# Substitutions in a nanobody designed against a methyltransferase domain protein

The target was Methyltransferase type 11 domain-containing protein: MKRILDVCCGSKMFYFNKNNPLVHFNDIRKLEEPLCDGRMLKIDPDTQWDFRHLPVPDNTYDMVVFDPPHLVKVGDNSWLAKKYGKLPPEWKPYLKQGFDECMRVLKPYGTLVFKWNETDIKQKELFEVLDTIPIFGDKGRGNKTYWFVFMKESEKE

The starting nanobody, numbered sequentially rather than by an antibody scheme, was: QVQLQESGGGLVQAGGSLRLSCKASGILFSRFDVTWYRQAPGKERELVALITPRGRTFTVDSVKGRFTISRDNVQNTVYLEMNNLKPEDTAVYYCNAQPRSTYRPYWGQGTQVTVSS

Predicted structure:
């Protein structure tokens, strides 16, 4: 059984082993397209679920990786939008719904690893939208890409 | 057992107002993310407005300035004040409550809102 869900795996660029047997790779996209710089973008997930409506029972995974789109101010057909995805205009409820679904499918005390980039939206605004803060993470020293770690609470121990 | 009961729907002329209520039993709304969704015939259910345990509110752009979500902790009730209603607001409106401990949502049965032109 796969213990980890990556809900927006993209090209799996952060995995040392892109065939890691522990990971269920999900992305709503499935594509293979050239980028403007000539590189091929390949997004080939195990499933194409919308992370706002995961067809997964409560309390299923030990860990969820959430690397959602973070760009708003790019063209729909730009290579950045193709590579990273683009947030819809209603990005606040979109991200909140996604975060909540990731937390729902986590086991009690499960770990959510949230990747974020502050190019368009700052982390302070993101945390206000989620109405919660991570346990720990990169608090931003010169790099606009951060990893945040959240833990799902238990109903009862 | 947890139950959410919507009320306040009905038929209204365009430009009119309605106030929807979602009353809860078995939970305290002050500890939940509470969301109003709506679903028009043949369309997907869509988020309309949300209020968090800390009292932060969000509304979608299509209803911003017309709809307001609020919470009355004494009555354990969440409201949706709907003003300047338009025919495109016609839908079944659903109350959704989601605890931060499980994130498993509870749903009400829905209340019909019909806006005639």
């Amino acid at each position: 059984m796969k213990r980890i869900l990556d809900v927006c795996c993209g090209s799996k660029m952060f995995y040392f082993n892109k065939n890691n047997p522990l990971v269920h790779f999900n992305d709503i996209r499935k594509l293979e397209e050239p980028l403007c710089d000539g590189r091929m973008l390949k997004i080939d997930p195990d499933t194409q679920w919308d992370f706002r409506h995961l067809p997964v029972p409560d309390n299923t995974y030990d860990m969820v990786v959430f690397d959602p789109p973070h760009l708003v101010k790019v063209g729909d057909n730009s290579w950045l939008a193709k590579k990273y995805g683009k947030l819809p205009p209603e990005w606040k409820p979109y991200l909140k719904q996604g975060f909540d679904e990731c937390m729902r499918v986590l086991k009690p005390y499960g770990t959510l690893v949230f990747k974020w980039n502050e190019t368009d939206i700052k982390q302070k605004e993101l945390f206000e939208v989620l109405d919660t803060i991570p346990i720990f993470g990169d608090k931003g020293r010169g790099n606009k890409t951060y990893w945040f770690v959240f833990m799902k609470e238990s109903e009862k121990e | 057992q947890v139950q959410l009961q919507e009320s306040g729907g009905g038929l209204v002329q365009a430009g009119g107002s309605l106030r929807l209520s979602c009353k809860a039993s078995g939970i305290l709304f002050s500890r939940f993310d509470v969301t109003w969704y709506r679903q028009a015939p043949g369309k997907e259910r869509e988020l309309v407005a949300l209020i968090t345990p800390r009292g932060r509110t969000f509304t979608v752009d299509s209803v911003k300035g017309r709809f307001t979500i609020s919470r009355d902790n004494v009555q354990n009730t969440v409201y949706l004040e709907m003003n300047n209603l338009k025919p495109e607001d016609t839908a079944v409106y659903y109350c959704n409550a989601q605890p931060r401990s499980t994130y498993r949502p509870y749903w009400g049965q829905g209340t019909q809102v019909t806006v005639s032109s």

All structures and outcomes described here were computed, and none was measured in an experiment.

## Round 1: R to K at position 54

Binder R54, in CDR2, rested against target D131. Substituting lysine left predicted affinity essentially unchanged, and the starting design remained the current lead. K54 lay against the same aspartate, suggesting that either long, positively charged side chain could serve here.

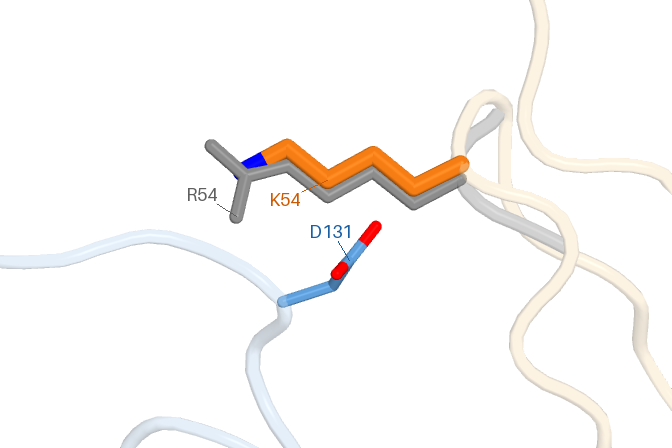
R to K at position 54 beside target D131, with the old side chain in gray, the new in orange and target residues in blue. These views use one predicted model apiece and draw its polar contacts as dashes; only those that persist from model to model count as bonds in the text.

## Round 2: S to Y at position 101 and Y to I at position 103

In CDR3, tyrosine replaced S101, which grazed target K152, E153 and S154, and isoleucine replaced Y103, which lay against target D100, M103 and R104. The pair brought a large predicted loss and was dropped. The variant could not be placed reliably on the target, and the two effects could not be separated.

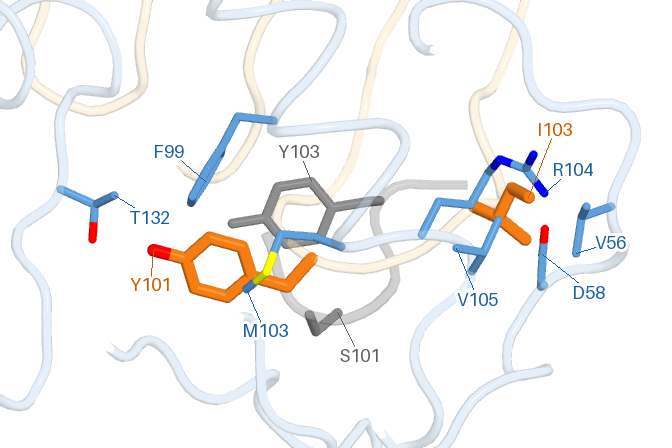
S to Y at position 101 and Y to I at position 103, overlaid on the earlier pose, with target residues including F99, M103 and R104.

## Round 3: F to Y at position 58

Binder F58, in CDR2, contacted target K92 and V129. Its substitution by tyrosine was expected to enhance affinity, and this variant became the current lead. Y58 sat against target K92 and P93 and formed a hydrogen bond to E90. The added hydroxyl probably supplied a partner for that acidic loop residue while the ring preserved aromatic packing.

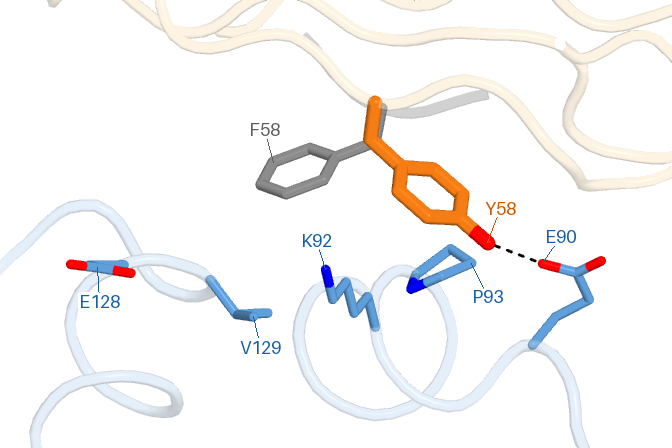
F to Y at position 58, with target E90, K92, P93, E128 and V129.

## Round 4: Y to R at position 58 and Y to Q at position 103

Arginine replaced binder Y58, the partner of target E90, K92 and P93, while glutamine replaced Y103 beside target D100, M103 and R104. Together they were expected to reduce affinity sharply, and both tyrosines were retained. No dependable binding arrangement emerged. Removing broad rings from two separate patches may have cost too much packing, although neither substitution was tested alone.

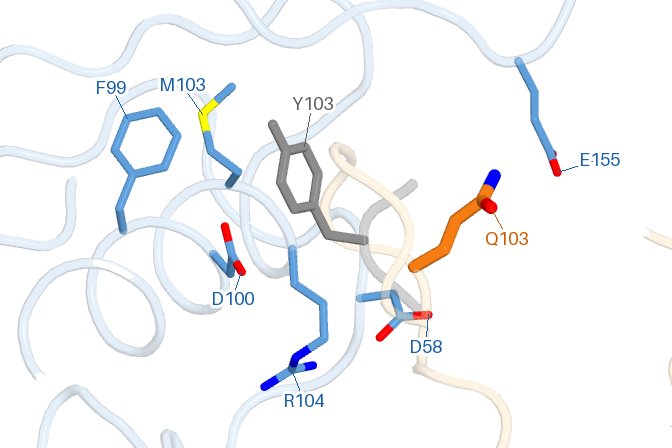
Y to Q at position 103, overlaid on the earlier pose, with target residues including D100, M103 and R104.

## Round 5: D to P at position 33 and Y to G at position 58

Binder D33, in CDR1, formed a salt bridge with target K96 while lying near the like charges of D100 and D131. It became proline, and binder Y58, which engaged target E90, K92 and P93, became glycine. A large predicted loss followed, leaving the current lead in place. The modelled complex was too uncertain to interpret, but the missing charge, the missing ring or altered backbone flexibility could each have contributed.

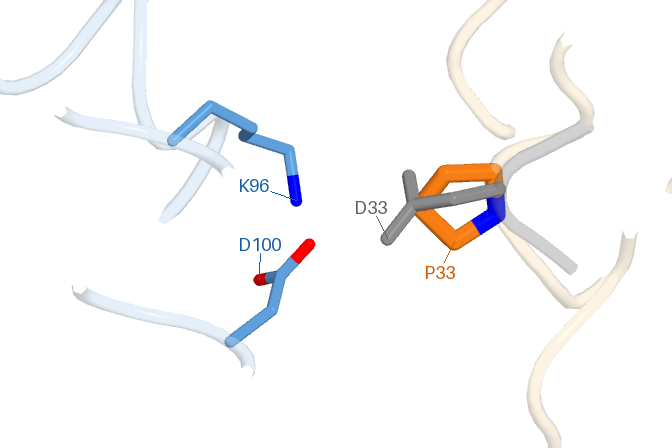
D to P at position 33, overlaid on the earlier pose, with target K96 and D100.

## Round 6: R to P at position 54

Proline was substituted for binder R54, the neighbour of target D131. This was expected to reduce affinity greatly and was not kept. The nanobody had no well-defined placement. Since lysine had been tolerated, proline may have distorted the CDR2 backbone or removed a useful positive side chain beside the aspartate.

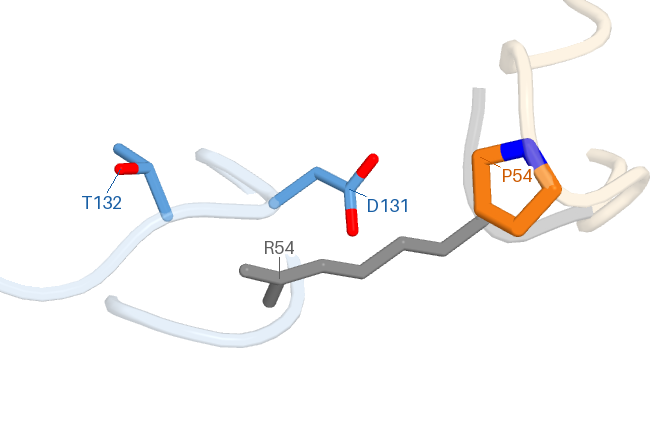
R to P at position 54, with target D131 and T132.

## Round 7: Y to F at position 103

Binder Y103, lying across target D100, M103 and R104, became phenylalanine, which lacks only the hydroxyl. The predicted loss was large, so tyrosine stayed. No trustworthy pose was obtained. The result implied that the hydroxyl mattered, but the contacts did not explain why, as Y103 had shown no hydrogen bond to the target.

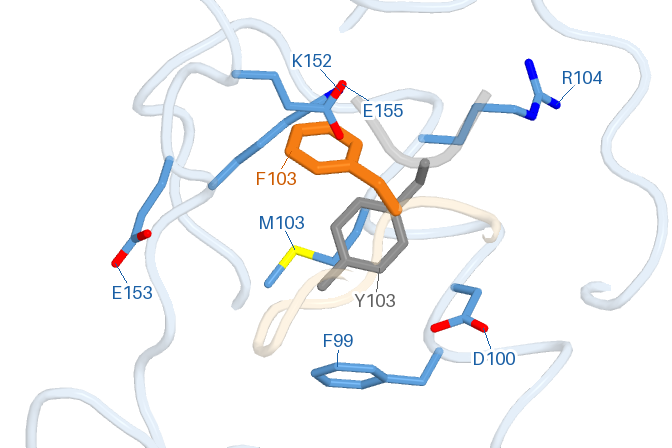
Y to F at position 103, with target residues including F99, D100, M103 and R104.

## Round 8: T to S at position 102 and Y to H at position 103

Serine replaced binder T102, which touched target E155, and histidine replaced Y103 against target D100, M103 and R104. The combination was set aside after a steep predicted loss, with its binding geometry unresolved. A specific need for tyrosine at position 103 would account for this, though the serine could also have played a part.

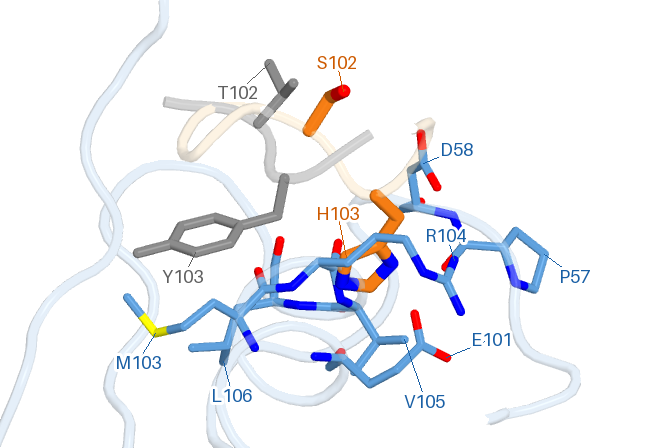
T to S at position 102 and Y to H at position 103, overlaid on the earlier pose, with target residues including D58, M103 and R104.

## Round 9: R to Y at position 104

The binder's own R104, in CDR3, only brushed target D58 in the current lead, having formed a salt bridge with it in the starting design. Tyrosine here was expected to reduce affinity severely and was discarded. Its contacts could not be assigned with confidence. Lost attraction to D58 was a plausible cause, although so light a contact hardly explained the size of the effect.

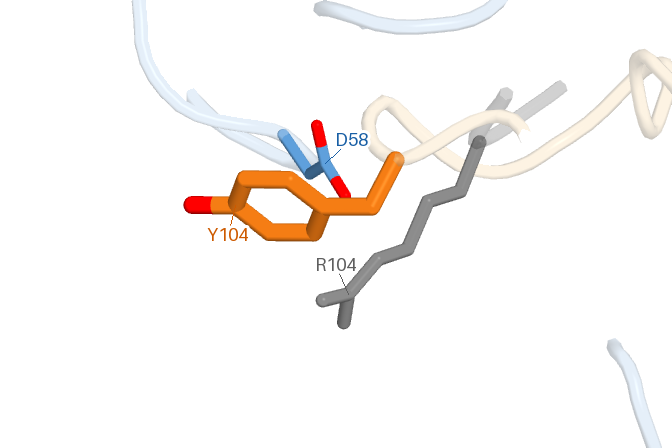
R to Y at binder position 104, overlaid on the earlier pose, with target D58.

## Round 10: L to Y at position 50

Binder L50, in CDR2, had no consistent contact with the target. Substituting tyrosine produced a predicted gain, and Y50 joined Y58 in the current lead. The new ring reached target P93 and K96, and binder R100 acquired a hydrogen bond to the backbone of target L130. The larger side chain probably filled a space beside the helix that leucine could not span.

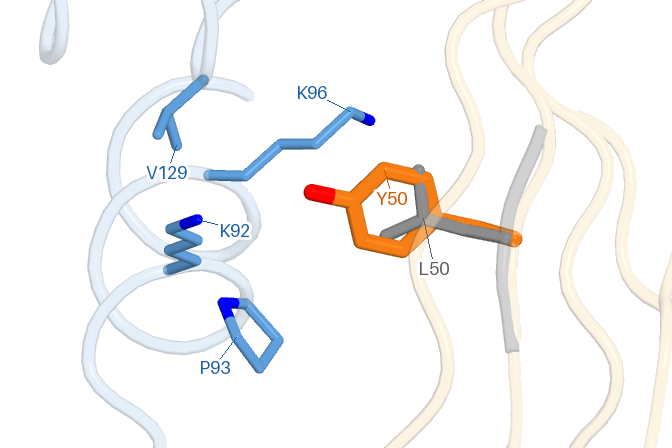
L to Y at position 50, with target K92, P93, K96 and V129.

## Round 11: Y to P at position 103

Proline took the place of binder Y103, which still covered target D100, M103 and R104. The outcome was a large predicted loss, and the current lead stood. P103 touched target D58 and R104 but neither D100 nor M103. Binder S101 gained a backbone hydrogen bond to target K152, while framework Y37 lost its bond to target Q97. Proline apparently covered less of the helix and shifted contacts well beyond its own position.

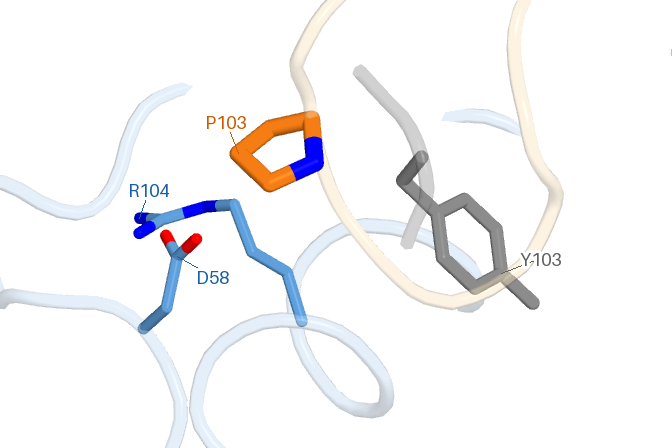
Y to P at position 103, with the earlier binder overlaid on the new pose beside target D58 and R104.

## Round 12: T to Y at position 102

Binder T102 made a backbone hydrogen bond to target K152 and leaned on E155. Replacing it with tyrosine was expected to reduce affinity substantially, so threonine was kept. Y102 settled on target D100, M103 and R104, while binder Y103 lost contact with D100. Binder R56 also lost its packing against target D131, and R100 its hydrogen bond to that residue's backbone. The new ring seemed to compete with Y103 for the same site.

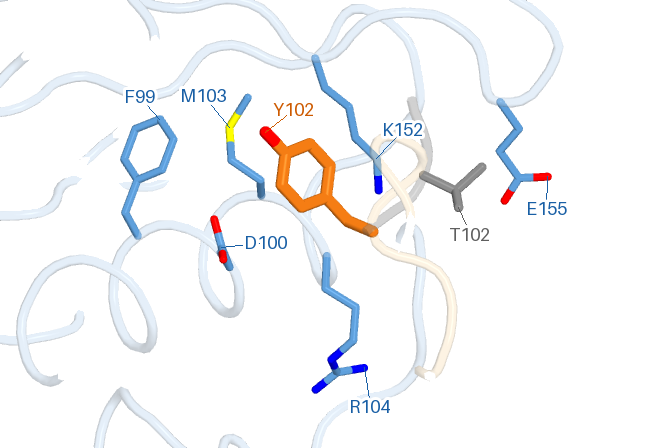
T to Y at position 102, with target F99, D100, M103, R104, K152 and E155.

## Round 13: Y to R at position 50

Arginine replaced binder Y50, which rested on target P93 and K96. A heavy predicted loss ruled the substitution out, and the complex had no reliable geometry. Arginine probably suited this site poorly because it removed the ring and introduced a positive charge near target K92 and K96.

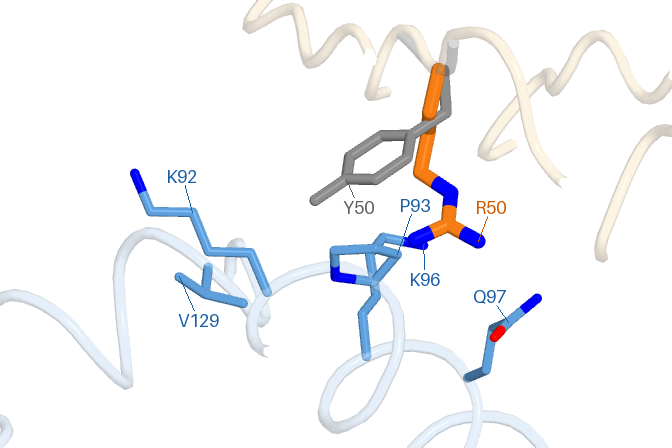
Y to R at position 50, overlaid on the earlier pose, with target residues including K92, P93 and K96.

## Round 14: R to K at positions 54 and 100

Two binder arginines became lysines. R54 had touched target D131, while R100, in CDR3, had formed a salt bridge with it, hydrogen bonded to the backbone of target L130 and D131, and sat near the like charge of K96. The pair was expected to enhance affinity and entered the current lead.

K54 added a backbone hydrogen bond to target D131. K100 kept the L130 bond and stayed near K96, but now only packed against D131. Binder D61 and P99 gained contact with target E90 and E157 respectively, while binder R56 lost its packing on D131. The slimmer lysines may have let the loops settle more favourably. K54 alone had been neutral in the starting design, but K100 was never tested alone, so the predicted gain belonged to the pair.

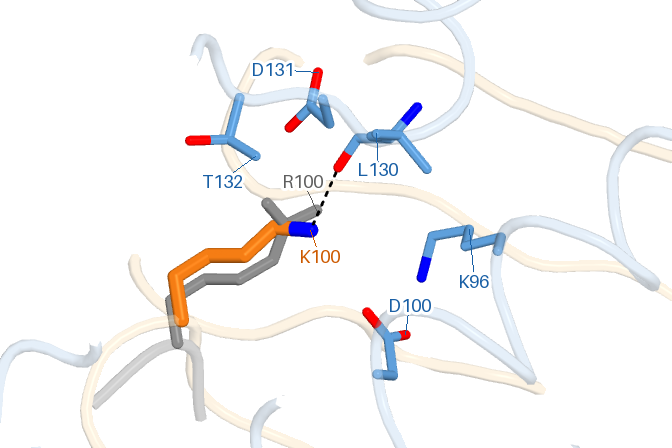
R to K at position 100, with target K96, D100, L130, D131 and T132.

## Round 15: Y to F at position 50 and R to F at position 56

Phenylalanine replaced two CDR2 residues: Y50, on target P93 and K96, and R56, which touched target E128 and formed a salt bridge with D131. Predicted affinity held about level, and the current lead was retained. F50 preserved the ring's contacts, and F56 lay against target K92, E128 and V129. Binder D33 gained packing on target K96, but CDR3 lost contacts with target E157 and R104. The new packing may have offset the lost interactions.

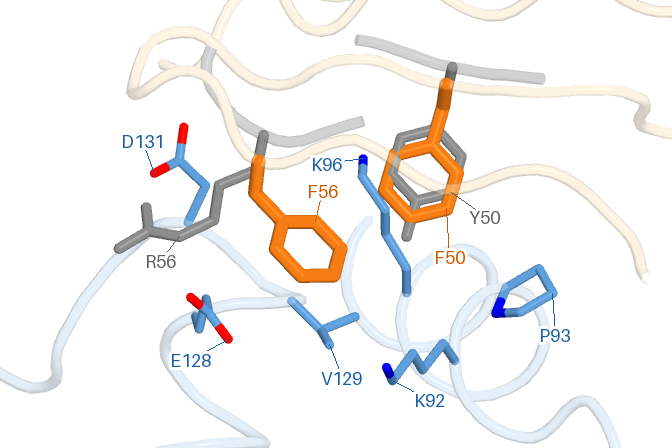
Y to F at position 50 and R to F at position 56, with target K92, P93, K96, E128, V129 and D131.

## Round 16: P to A at position 53

Binder P53, in CDR2, made only glancing contact with target D131. Alanine brought neither a clear predicted gain nor a loss and was not adopted. A53 was equally peripheral, suggesting that the proline ring contributed little.

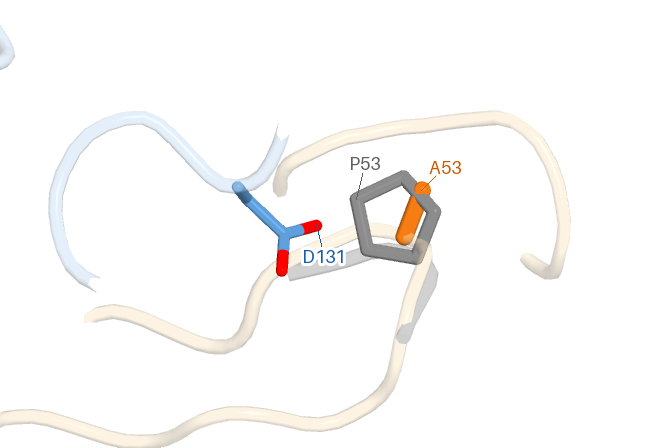
P to A at position 53, with target D131.

## The final design and the target's preferences

The best design came from round 14 and carried L to Y at position 50, F to Y at position 58, and R to K at positions 54 and 100. Its interface was modelled with confidence, and it showed a large predicted gain over the starting nanobody.

Its sequence was: QVQLQESGGGLVQAGGSLRLSCKASGILFSRFDVTWYRQAPGKERELVAYITPKGRTYTVDSVKGRFTISRDNVQNTVYLEMNNLKPEDTAVYYCNAQPKSTYRPYWGQGTQVTVSS

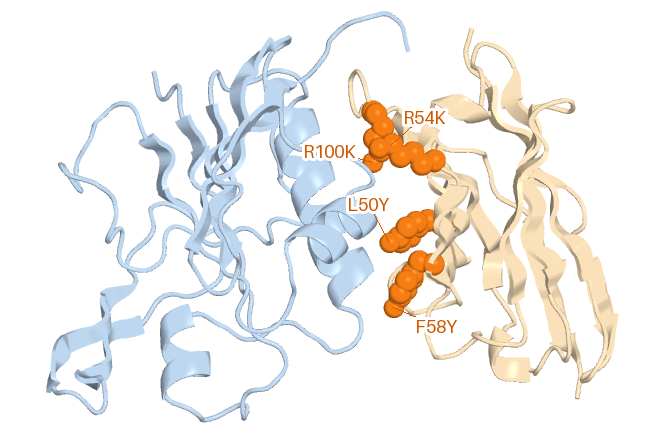
The whole final complex, with the target in pale blue, the binder in pale orange and side chains differing from the start as orange spheres.

The predictions favoured aromatic rings against the target's helical surface. Binder position 103 needed tyrosine, which finally covered target F99, D100, M103 and R104. Position 58 did best with tyrosine, packing on target K92 and P93 and hydrogen bonding to E90. Position 50 favoured a ring over target P93 and K96, with the hydroxyl apparently dispensable in one paired substitution.

Around these rings, the predictions favoured complementary polar groups: binder D33 opposite target K96, Y37 bonded to target Q97, and binder R104 opposite target D58. Binder T52, K54, R56 and K100 surrounded target D131, with the two lysines together preferred to two arginines.

The substitutions to avoid, on these predictions, were any tested replacement of binder Y103, proline at position 54, arginine at position 50, and tyrosine at position 102 or 104. Added bulk appeared to help where it reached unoccupied target surface, and to harm where it crowded a residue already well placed.